Researcher: The site on this DUF2958 domain-containing protein from Desulfovibrionaceae combines a strand whose backbone can take hydrogen bonds, hydrophobic side chains beside it, and charged residues nearby. How does a binder cover the greasy part while satisfying the polar groups? We start from a 92-residue minibinder.

Target: MADGFRRHESKMPRLGETDGVPLKDKEIWLHFFRLESDSHWMAAETNGRGLYFGCVVLGGDFDDAEWAYFTLAEMGIAPGLMVLCRKAVKRFEDVTVEVWKGSP

Starting binder: SEPDRFLRRLFRQLRRYFRAQGTRRGRFIIRFADNIERILRLYFRNREPGTHLYMADPDGSLKDVSSTSDLSFDLLAQYLNDIADRVERRAQ

Predicted complex (target, then binder):
């Protein structure tokens, strides 16, 4: 069970592979949620070993969303974390429409 | 839709339970419940074959909760208490 969402990583771009793709068009493969803080990590690239590149929203501060590297260790696999694994990936722009508070 | 009605009923029961405790902890937990419901509704509204949703257990493993049949009052109530316990430990 622990390797369930990690299985989806085999098809994800490796770090740097989407450098030529505008941020709004990068595809989001994994979406991590920290429920107690309303934090989000939307991963577009990975090294396959728990390091990701993607959009980070901390503390529900969607106005200060930043693209950054982040790790599984940093997020913490403990109660309050949920992970959505997409088979049919979505462009970041489409994810923001669905996820941002105040977006229709 | 059937998932929307299931989730609404389930989370109404959860919020009632924690509010009935009459404590700051119970009211604090309701905020987490709102976020879980929002995420579950987003997940089920965008139902695509092969999409999976996982919840992290206290032992660091991940539980597949991709179906409404995987969700229950007891499971979610325990998860909410586990979150609150974790938050209280970090605050100390």

Modeller: All the structures and binding outcomes here are computed, and none is measured. The binder's first strand pairs with the target strand running from Leu81 to Cys85. Its second helix lies against target Phe33, Leu35 and Met82, and its third meets the target loops around Glu36 and Pro79. Each mutant is compared with the baseline, meaning the best design so far.

Researcher: What do Ile36Leu and Ile39His do together in the binder's second helix?

Modeller: Predicted affinity is higher, and this mutant becomes the baseline. Leu36 keeps the contact with target Leu35 and adds Met82. His39 touches only target Phe33, where isoleucine also reaches Leu35 and Met82. Binder Arg38 gains a salt bridge to target Asp38, while binder Leu42 leaves target Glu98. Leucine may fit the hydrophobic patch better, but neither mutation can be credited alone.

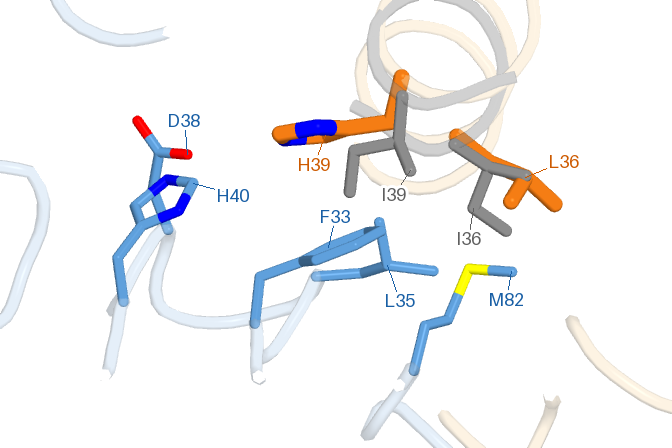
Ile36Leu and Ile39His near target Phe33, Leu35 and Met82, with old side chains gray, new ones orange and target residues blue. Dashes in these pictures mark polar contacts in a single prediction; the description keeps to bonds found in a majority of the models.

Researcher: What about Gly50Trp, in the loop before the binder's first strand?

Modeller: It is expected to be a weaker binder, so glycine stays. Glycine only grazes target His8, Cys85 and Lys87, whereas tryptophan rests on Lys87, and binder Arg38 gains contact with target Gly102. Added contacts don't explain a loss; perhaps the loop needs glycine's flexibility.

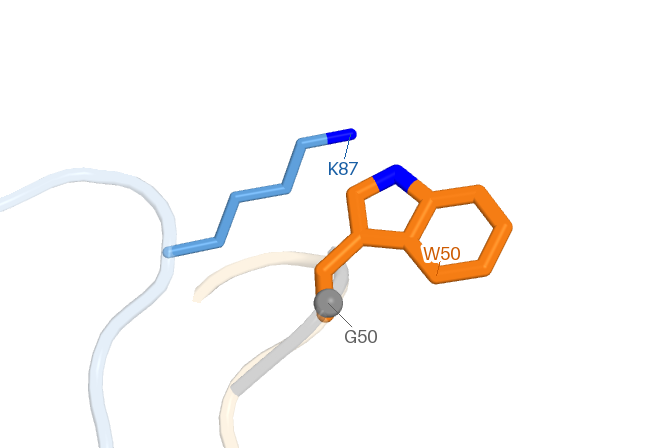
Gly50Trp beside target Lys87.

Researcher: And Thr51Asp, in the same loop?

Modeller: This mutant is expected to be a stronger binder, and Asp51 joins the baseline. Threonine merely brushes target residues Leu84 to Lys87, while aspartate forms a hydrogen bond to the Lys87 backbone. A carboxylate is a good acceptor for a backbone amide, and it plausibly secures the end of the strand pairing.

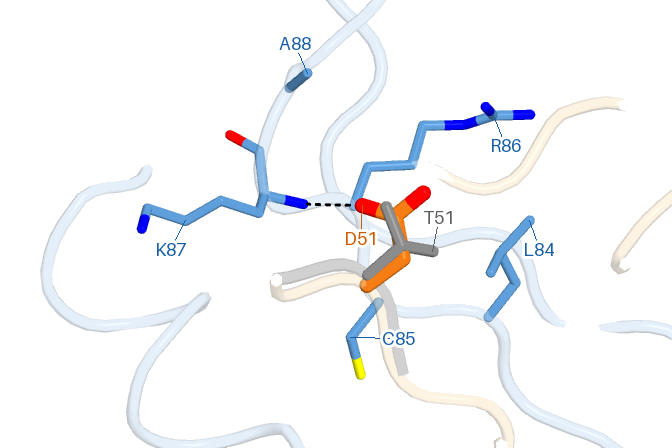
Thr51Asp alongside target Leu84 to Ala88.

Researcher: How does Arg38His fare in the second helix?

Modeller: Predicted affinity is about the same, so Arg38 remains. The salt bridge to target Asp38 gives way to packing against target Gly102 and a hydrogen bond to its backbone. Either the new contacts compensate, or neither arrangement contributes much.

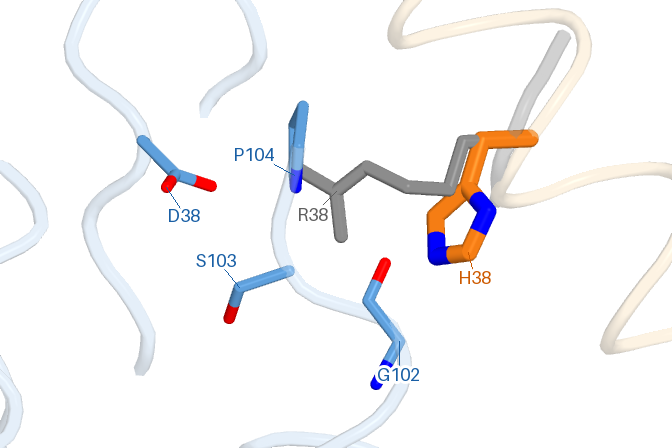
Arg38His with target Asp38, Gly102 and Pro104.

Researcher: Suppose the loop after the first strand takes Pro58Trp.

Modeller: Predicted affinity hardly moves, and the baseline keeps proline. Both residues lie against target Pro79, so the larger ring finds no new partner. Elsewhere, binder Ile83 picks up target Leu35 and binder Leu62 loses target Ile77.

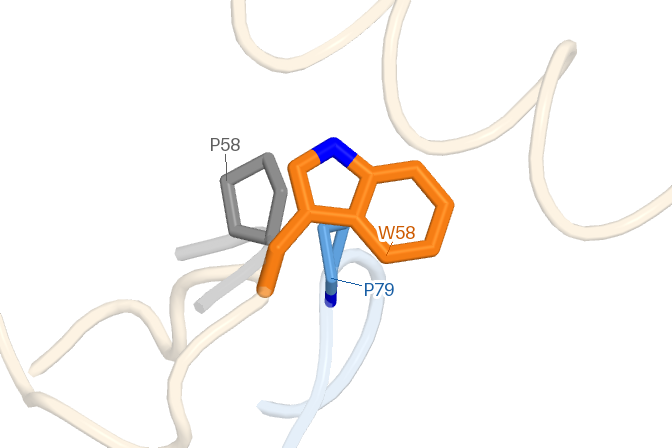
Pro58Trp next to target Pro79.

Researcher: What happens with His52Glu and Leu53Arg, within that strand?

Modeller: Predicted affinity is lower, and both are set aside. Glu52 preserves the backbone hydrogen bond with target Cys85 and adds a salt bridge to target Arg7. However, Leu53 nestles among target Phe33, Met82 and Leu84, and arginine scarcely engages that surface. Binder Arg38 also loses its salt bridge. Putting a charge in place of hydrophobic packing is the likely cost, though the pair doesn't isolate it.

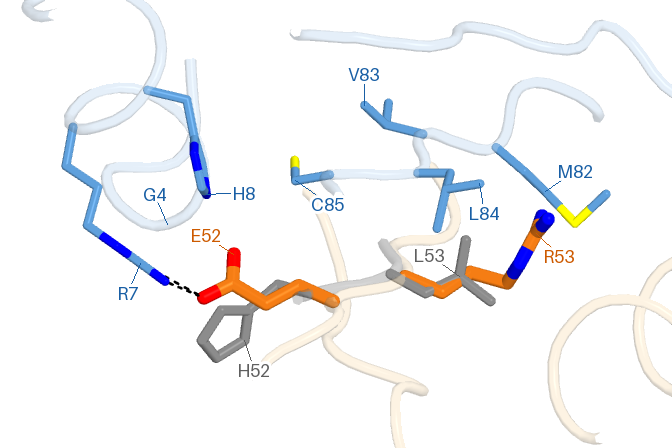
His52Glu and Leu53Arg with target Arg7 and the strand from Met82 to Cys85.

Researcher: Take Tyr43His in the second helix with Arg86Leu in the third.

Modeller: The result is expected to be a weaker binder, so the baseline stands. His43 largely gives up tyrosine's contact with target Leu84. Leu86 escapes the like charge of target Arg34, but forfeits the salt bridge to target Glu36 and most of the packing against Ala78. Either loss could be responsible.

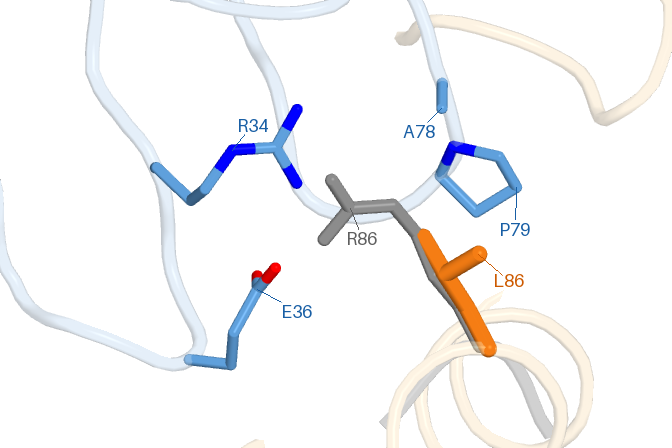
Arg86Leu near target Arg34, Glu36, Ala78 and Pro79.

Researcher: What of Leu36Lys in the second helix, combined with the loop mutation Pro58Asn?

Modeller: Predicted affinity is far lower, and neither is kept. Leu36 sits against target Leu35 and Met82, but lysine finds no stable contact. The binder shifts on the target, and its Phe32 and Asn35 lose their hold on target Glu36 and Leu35, respectively. Asn58 still meets target Pro79, so I suspect the charge facing the hydrophobic patch, although removing proline may contribute.

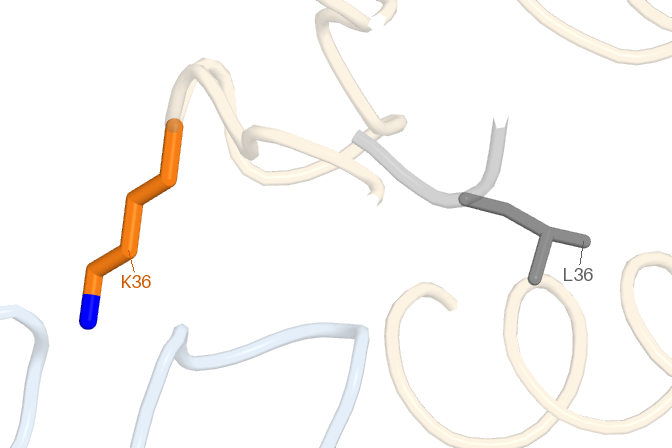
Leu36Lys, with the old binder laid onto the new pose and no target residue close enough to draw.

Researcher: How about Leu42Arg in the second helix and His52Ser in the first strand?

Modeller: There is no clear change in predicted affinity, and the baseline holds. Position 42 trades target Gly102 for Glu98, without forming a salt bridge. Ser52 retains the backbone hydrogen bond to target Cys85, an interaction that doesn't require histidine's ring.

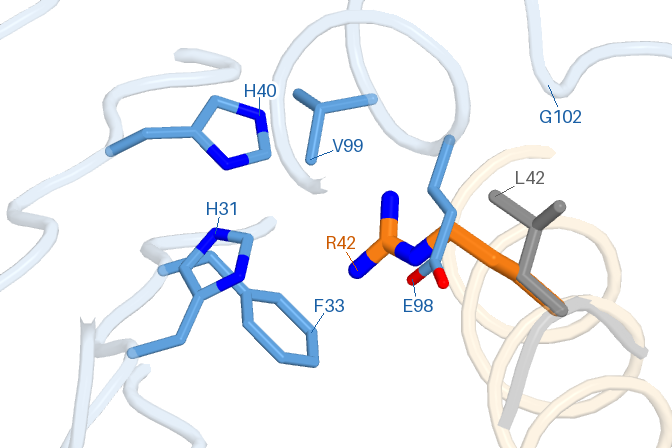
Leu42Arg with target Phe33, Glu98 and Gly102.

Researcher: Back in the loop, what does Asp51Met do?

Modeller: It lowers predicted affinity, so aspartate stays. Methionine leans on target Leu84 but loses the hydrogen bond to the Lys87 backbone. Binder Asn46 and Glu48 also lose contact with target Glu98 and Ala88. Hydrophobic contact seems a poor substitute for the polar anchor.

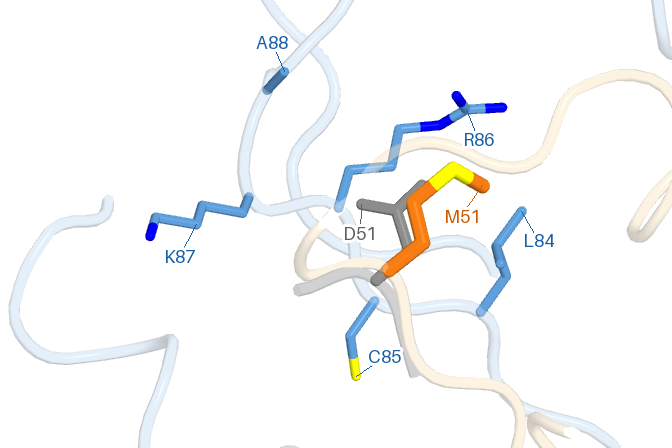
Asp51Met beside target Leu84 to Ala88.

Researcher: And Phe32Tyr, in the second helix?

Modeller: It is expected to bind about as well, and is not adopted. Either ring rests against target Glu36, and the added hydroxyl gains no hydrogen bond to the target.

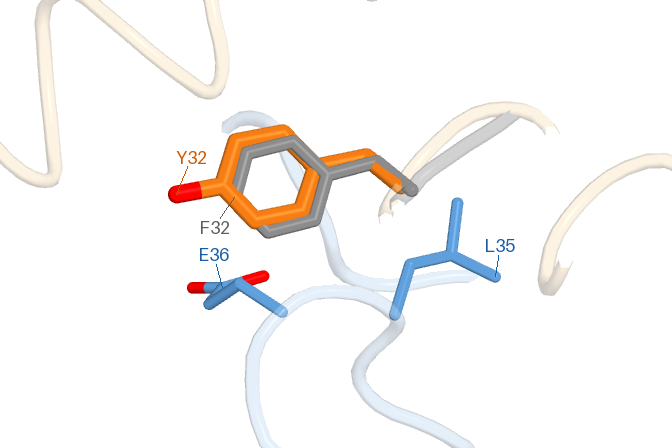
Phe32Tyr near target Leu35 and Glu36.

Researcher: What if Asp51Leu in the loop comes with Leu62Ala in the second strand?

Modeller: That mutant is expected to be a much weaker binder, and is dropped. Leu51 touches target Leu84 and Arg86 but cannot make aspartate's hydrogen bond, although binder Gly50 now bonds to the target Lys87 backbone. Ala62 keeps target Phe5 and loses Ile77. The loss at 51 echoes methionine, and the shorter side chain at 62 may compound it.

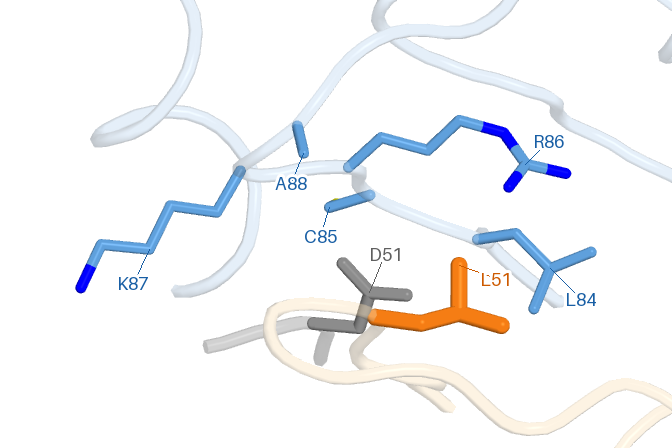
Asp51Leu with target Leu84, Arg86 and Lys87.

Researcher: Consider Asn35His in the second helix and Tyr79Phe in the third.

Modeller: Predicted affinity stays level, leaving the baseline as it is. His35 keeps the hydrogen bond to the target Leu35 backbone but loses the one to Asp38. Phe79 still covers target Leu35, Pro79 and Gly80, without tyrosine's hydrogen bonds to the Gly80 and Leu81 backbones. The ring may matter more than its hydroxyl.

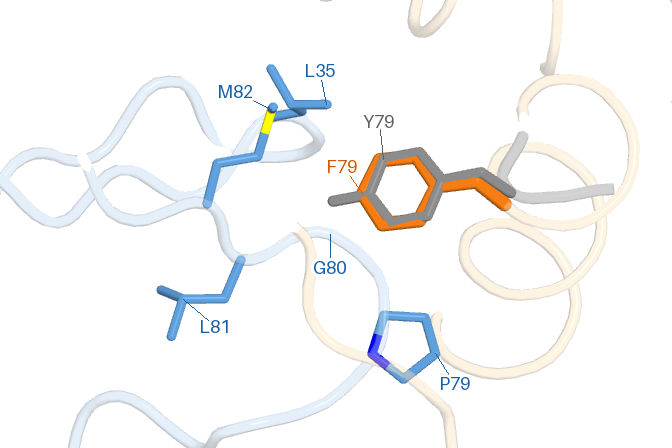
Tyr79Phe among target Leu35, Pro79, Gly80 and Leu81.

Researcher: In those same helices, what follows from Leu40Val and Arg86Lys?

Modeller: Predicted affinity is similar, and neither is carried forward. Both leucine and valine at 40 only skim target Met82. Lys86 maintains the salt bridge to target Glu36, still near Arg34, and exchanges packing against Ala78 for a hydrogen bond to the Pro79 backbone. Alongside the leucine mutant, this suggests that positive charge is the useful feature.

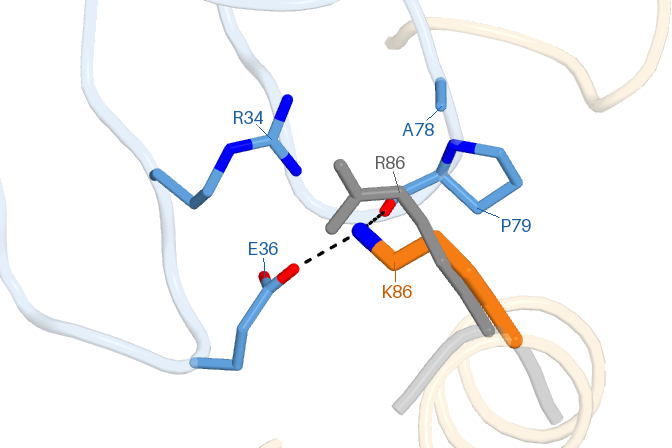
Arg86Lys with target Arg34, Glu36, Ala78 and Pro79.

Researcher: What does Phe32Asp do in the second helix?

Modeller: It leaves predicted affinity essentially unchanged, and the baseline keeps phenylalanine. Aspartate touches target Glu36 just as the ring does. Neighbouring acids might repel, yet no penalty is apparent, and the position doesn't seem to need an aromatic group.

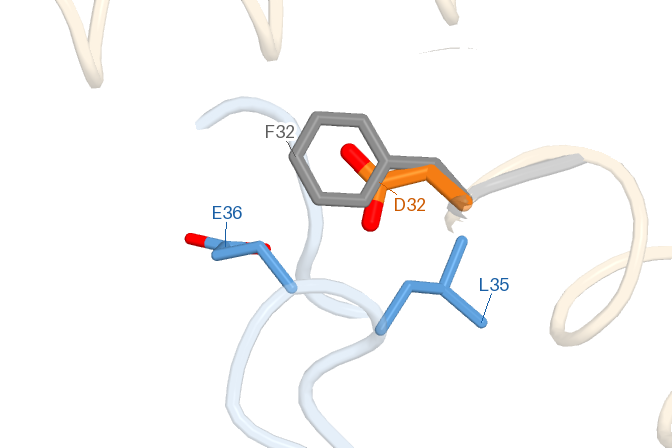
Phe32Asp beside target Leu35 and Glu36.

Researcher: And Asn35Arg in that helix, paired with His52Ser in the strand?

Modeller: The expectation is a comparable binder, so neither is retained. Arg35 hydrogen bonds to the backbone of target Glu36 as well as Leu35, but only packs against Asp38, where asparagine makes a hydrogen bond. Ser52 again preserves the pairing with target Cys85. Both positions appear tolerant.

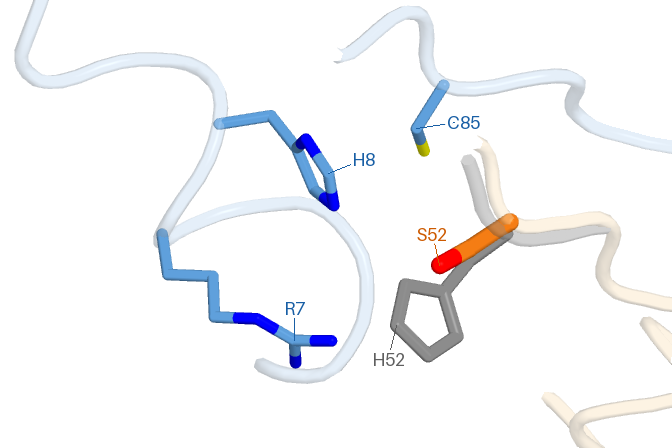
His52Ser near target Arg7, His8 and Cys85.

Researcher: How does Phe32Val compare?

Modeller: Predicted affinity is higher, and Val32 enters the baseline. Valine contacts target Glu36, like every other residue tried at this helix position, so the local contact doesn't explain the gain. Farther away, binder Tyr54 and Leu62 reach target Ala2, and Tyr54 adds packing against target Val83 while losing it against Gly4. A subtle reseating is possible.

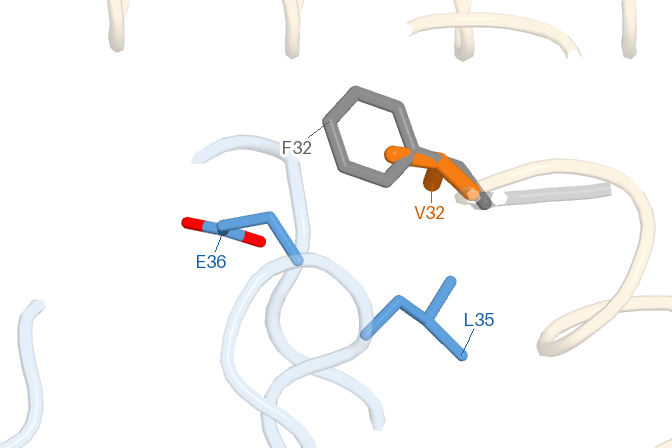
Phe32Val with target Leu35 and Glu36.

Researcher: What about a small polar residue in the loop, with Asp51Ser?

Modeller: This is expected to be a weaker binder, so Asp51 remains. Serine makes only glancing contact with target Cys85, Arg86 and Lys87, and the hydrogen bond to the Lys87 backbone disappears, as do the binder's contacts with target Ala2. Polarity alone seems insufficient without aspartate's reach or charge.

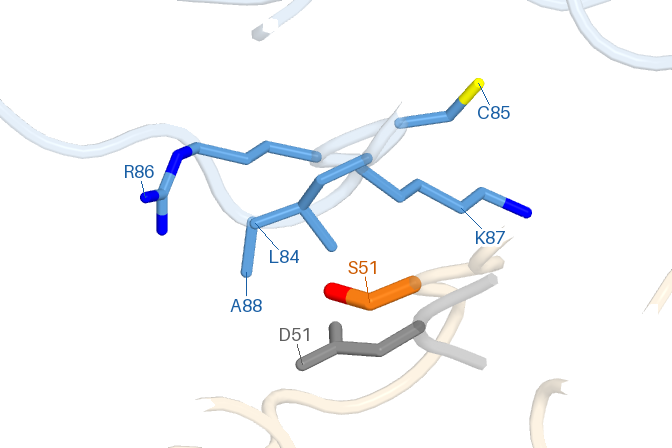
Asp51Ser alongside target Cys85, Arg86 and Lys87.

Researcher: What comes of Ser1Asp at the binder's amino terminus, with Asp64Pro in its second strand?

Modeller: Predicted affinity is lower, and the baseline is unchanged. Position 1 has no lasting target contact either way, while position 64 loses only a faint touch on target Met1. Binder Tyr54 loses target Ala2, and binder Tyr79 loses target Leu35. The mutated residues' own contacts explain little. Proline lacks an amide hydrogen and could distort the strand, but its effect isn't isolated.

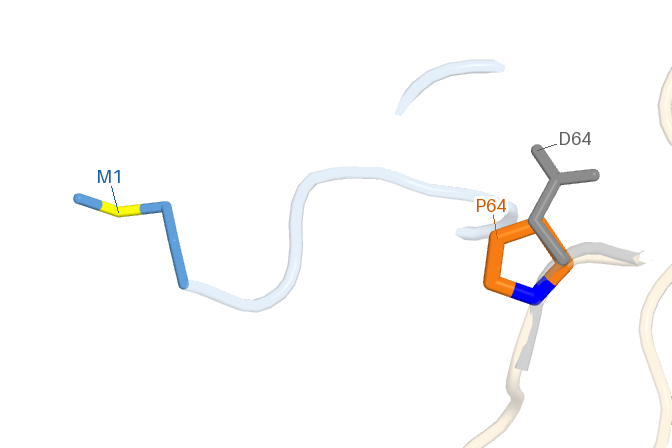
Asp64Pro near target Met1.

Researcher: Which design comes out best overall?

Modeller: The one carrying Phe32Val, Ile36Leu, Ile39His and Thr51Asp. It is expected to be a much stronger binder than the start, and its interface is predicted with confidence.

Final binder: SEPDRFLRRLFRQLRRYFRAQGTRRGRFIIRVADNLERHLRLYFRNREPGDHLYMADPDGSLKDVSSTSDLSFDLLAQYLNDIADRVERRAQ

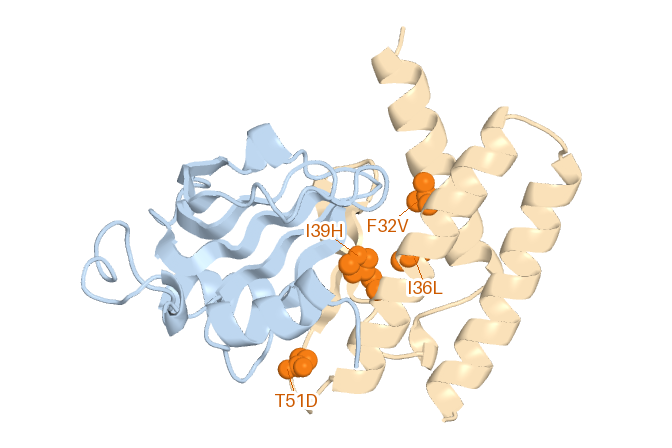
The whole final complex, with the target pale blue, the binder pale orange and side chains that differ from the start as orange spheres.

Researcher: So what does this target want from a binder?

Modeller: The predictions favor a strand that pairs through binder positions 52, 54 and 56 with the backbone of target Cys85, Val83 and Leu81. Beside it, they favor hydrophobic side chains, with binder Leu36 and Leu53 covering target Phe33, Leu35, Met82 and Leu84. The clearest single preference is aspartate at binder 51, bonding to the target Lys87 backbone. Valine does best among the residues tried at 32, for unclear reasons.

Paired mutations give less certain support for an aromatic ring at binder 79, a positive charge at 86 facing target Glu36, tyrosine at 43 and leucine at 62. Binder positions 35, 38, 42, 52 and 58 each accept some substitution. The predictions argue against positive charges at 36 and 53, tryptophan in place of Gly50, hydrophobic or short neutral residues at 51, and possibly proline in the second strand.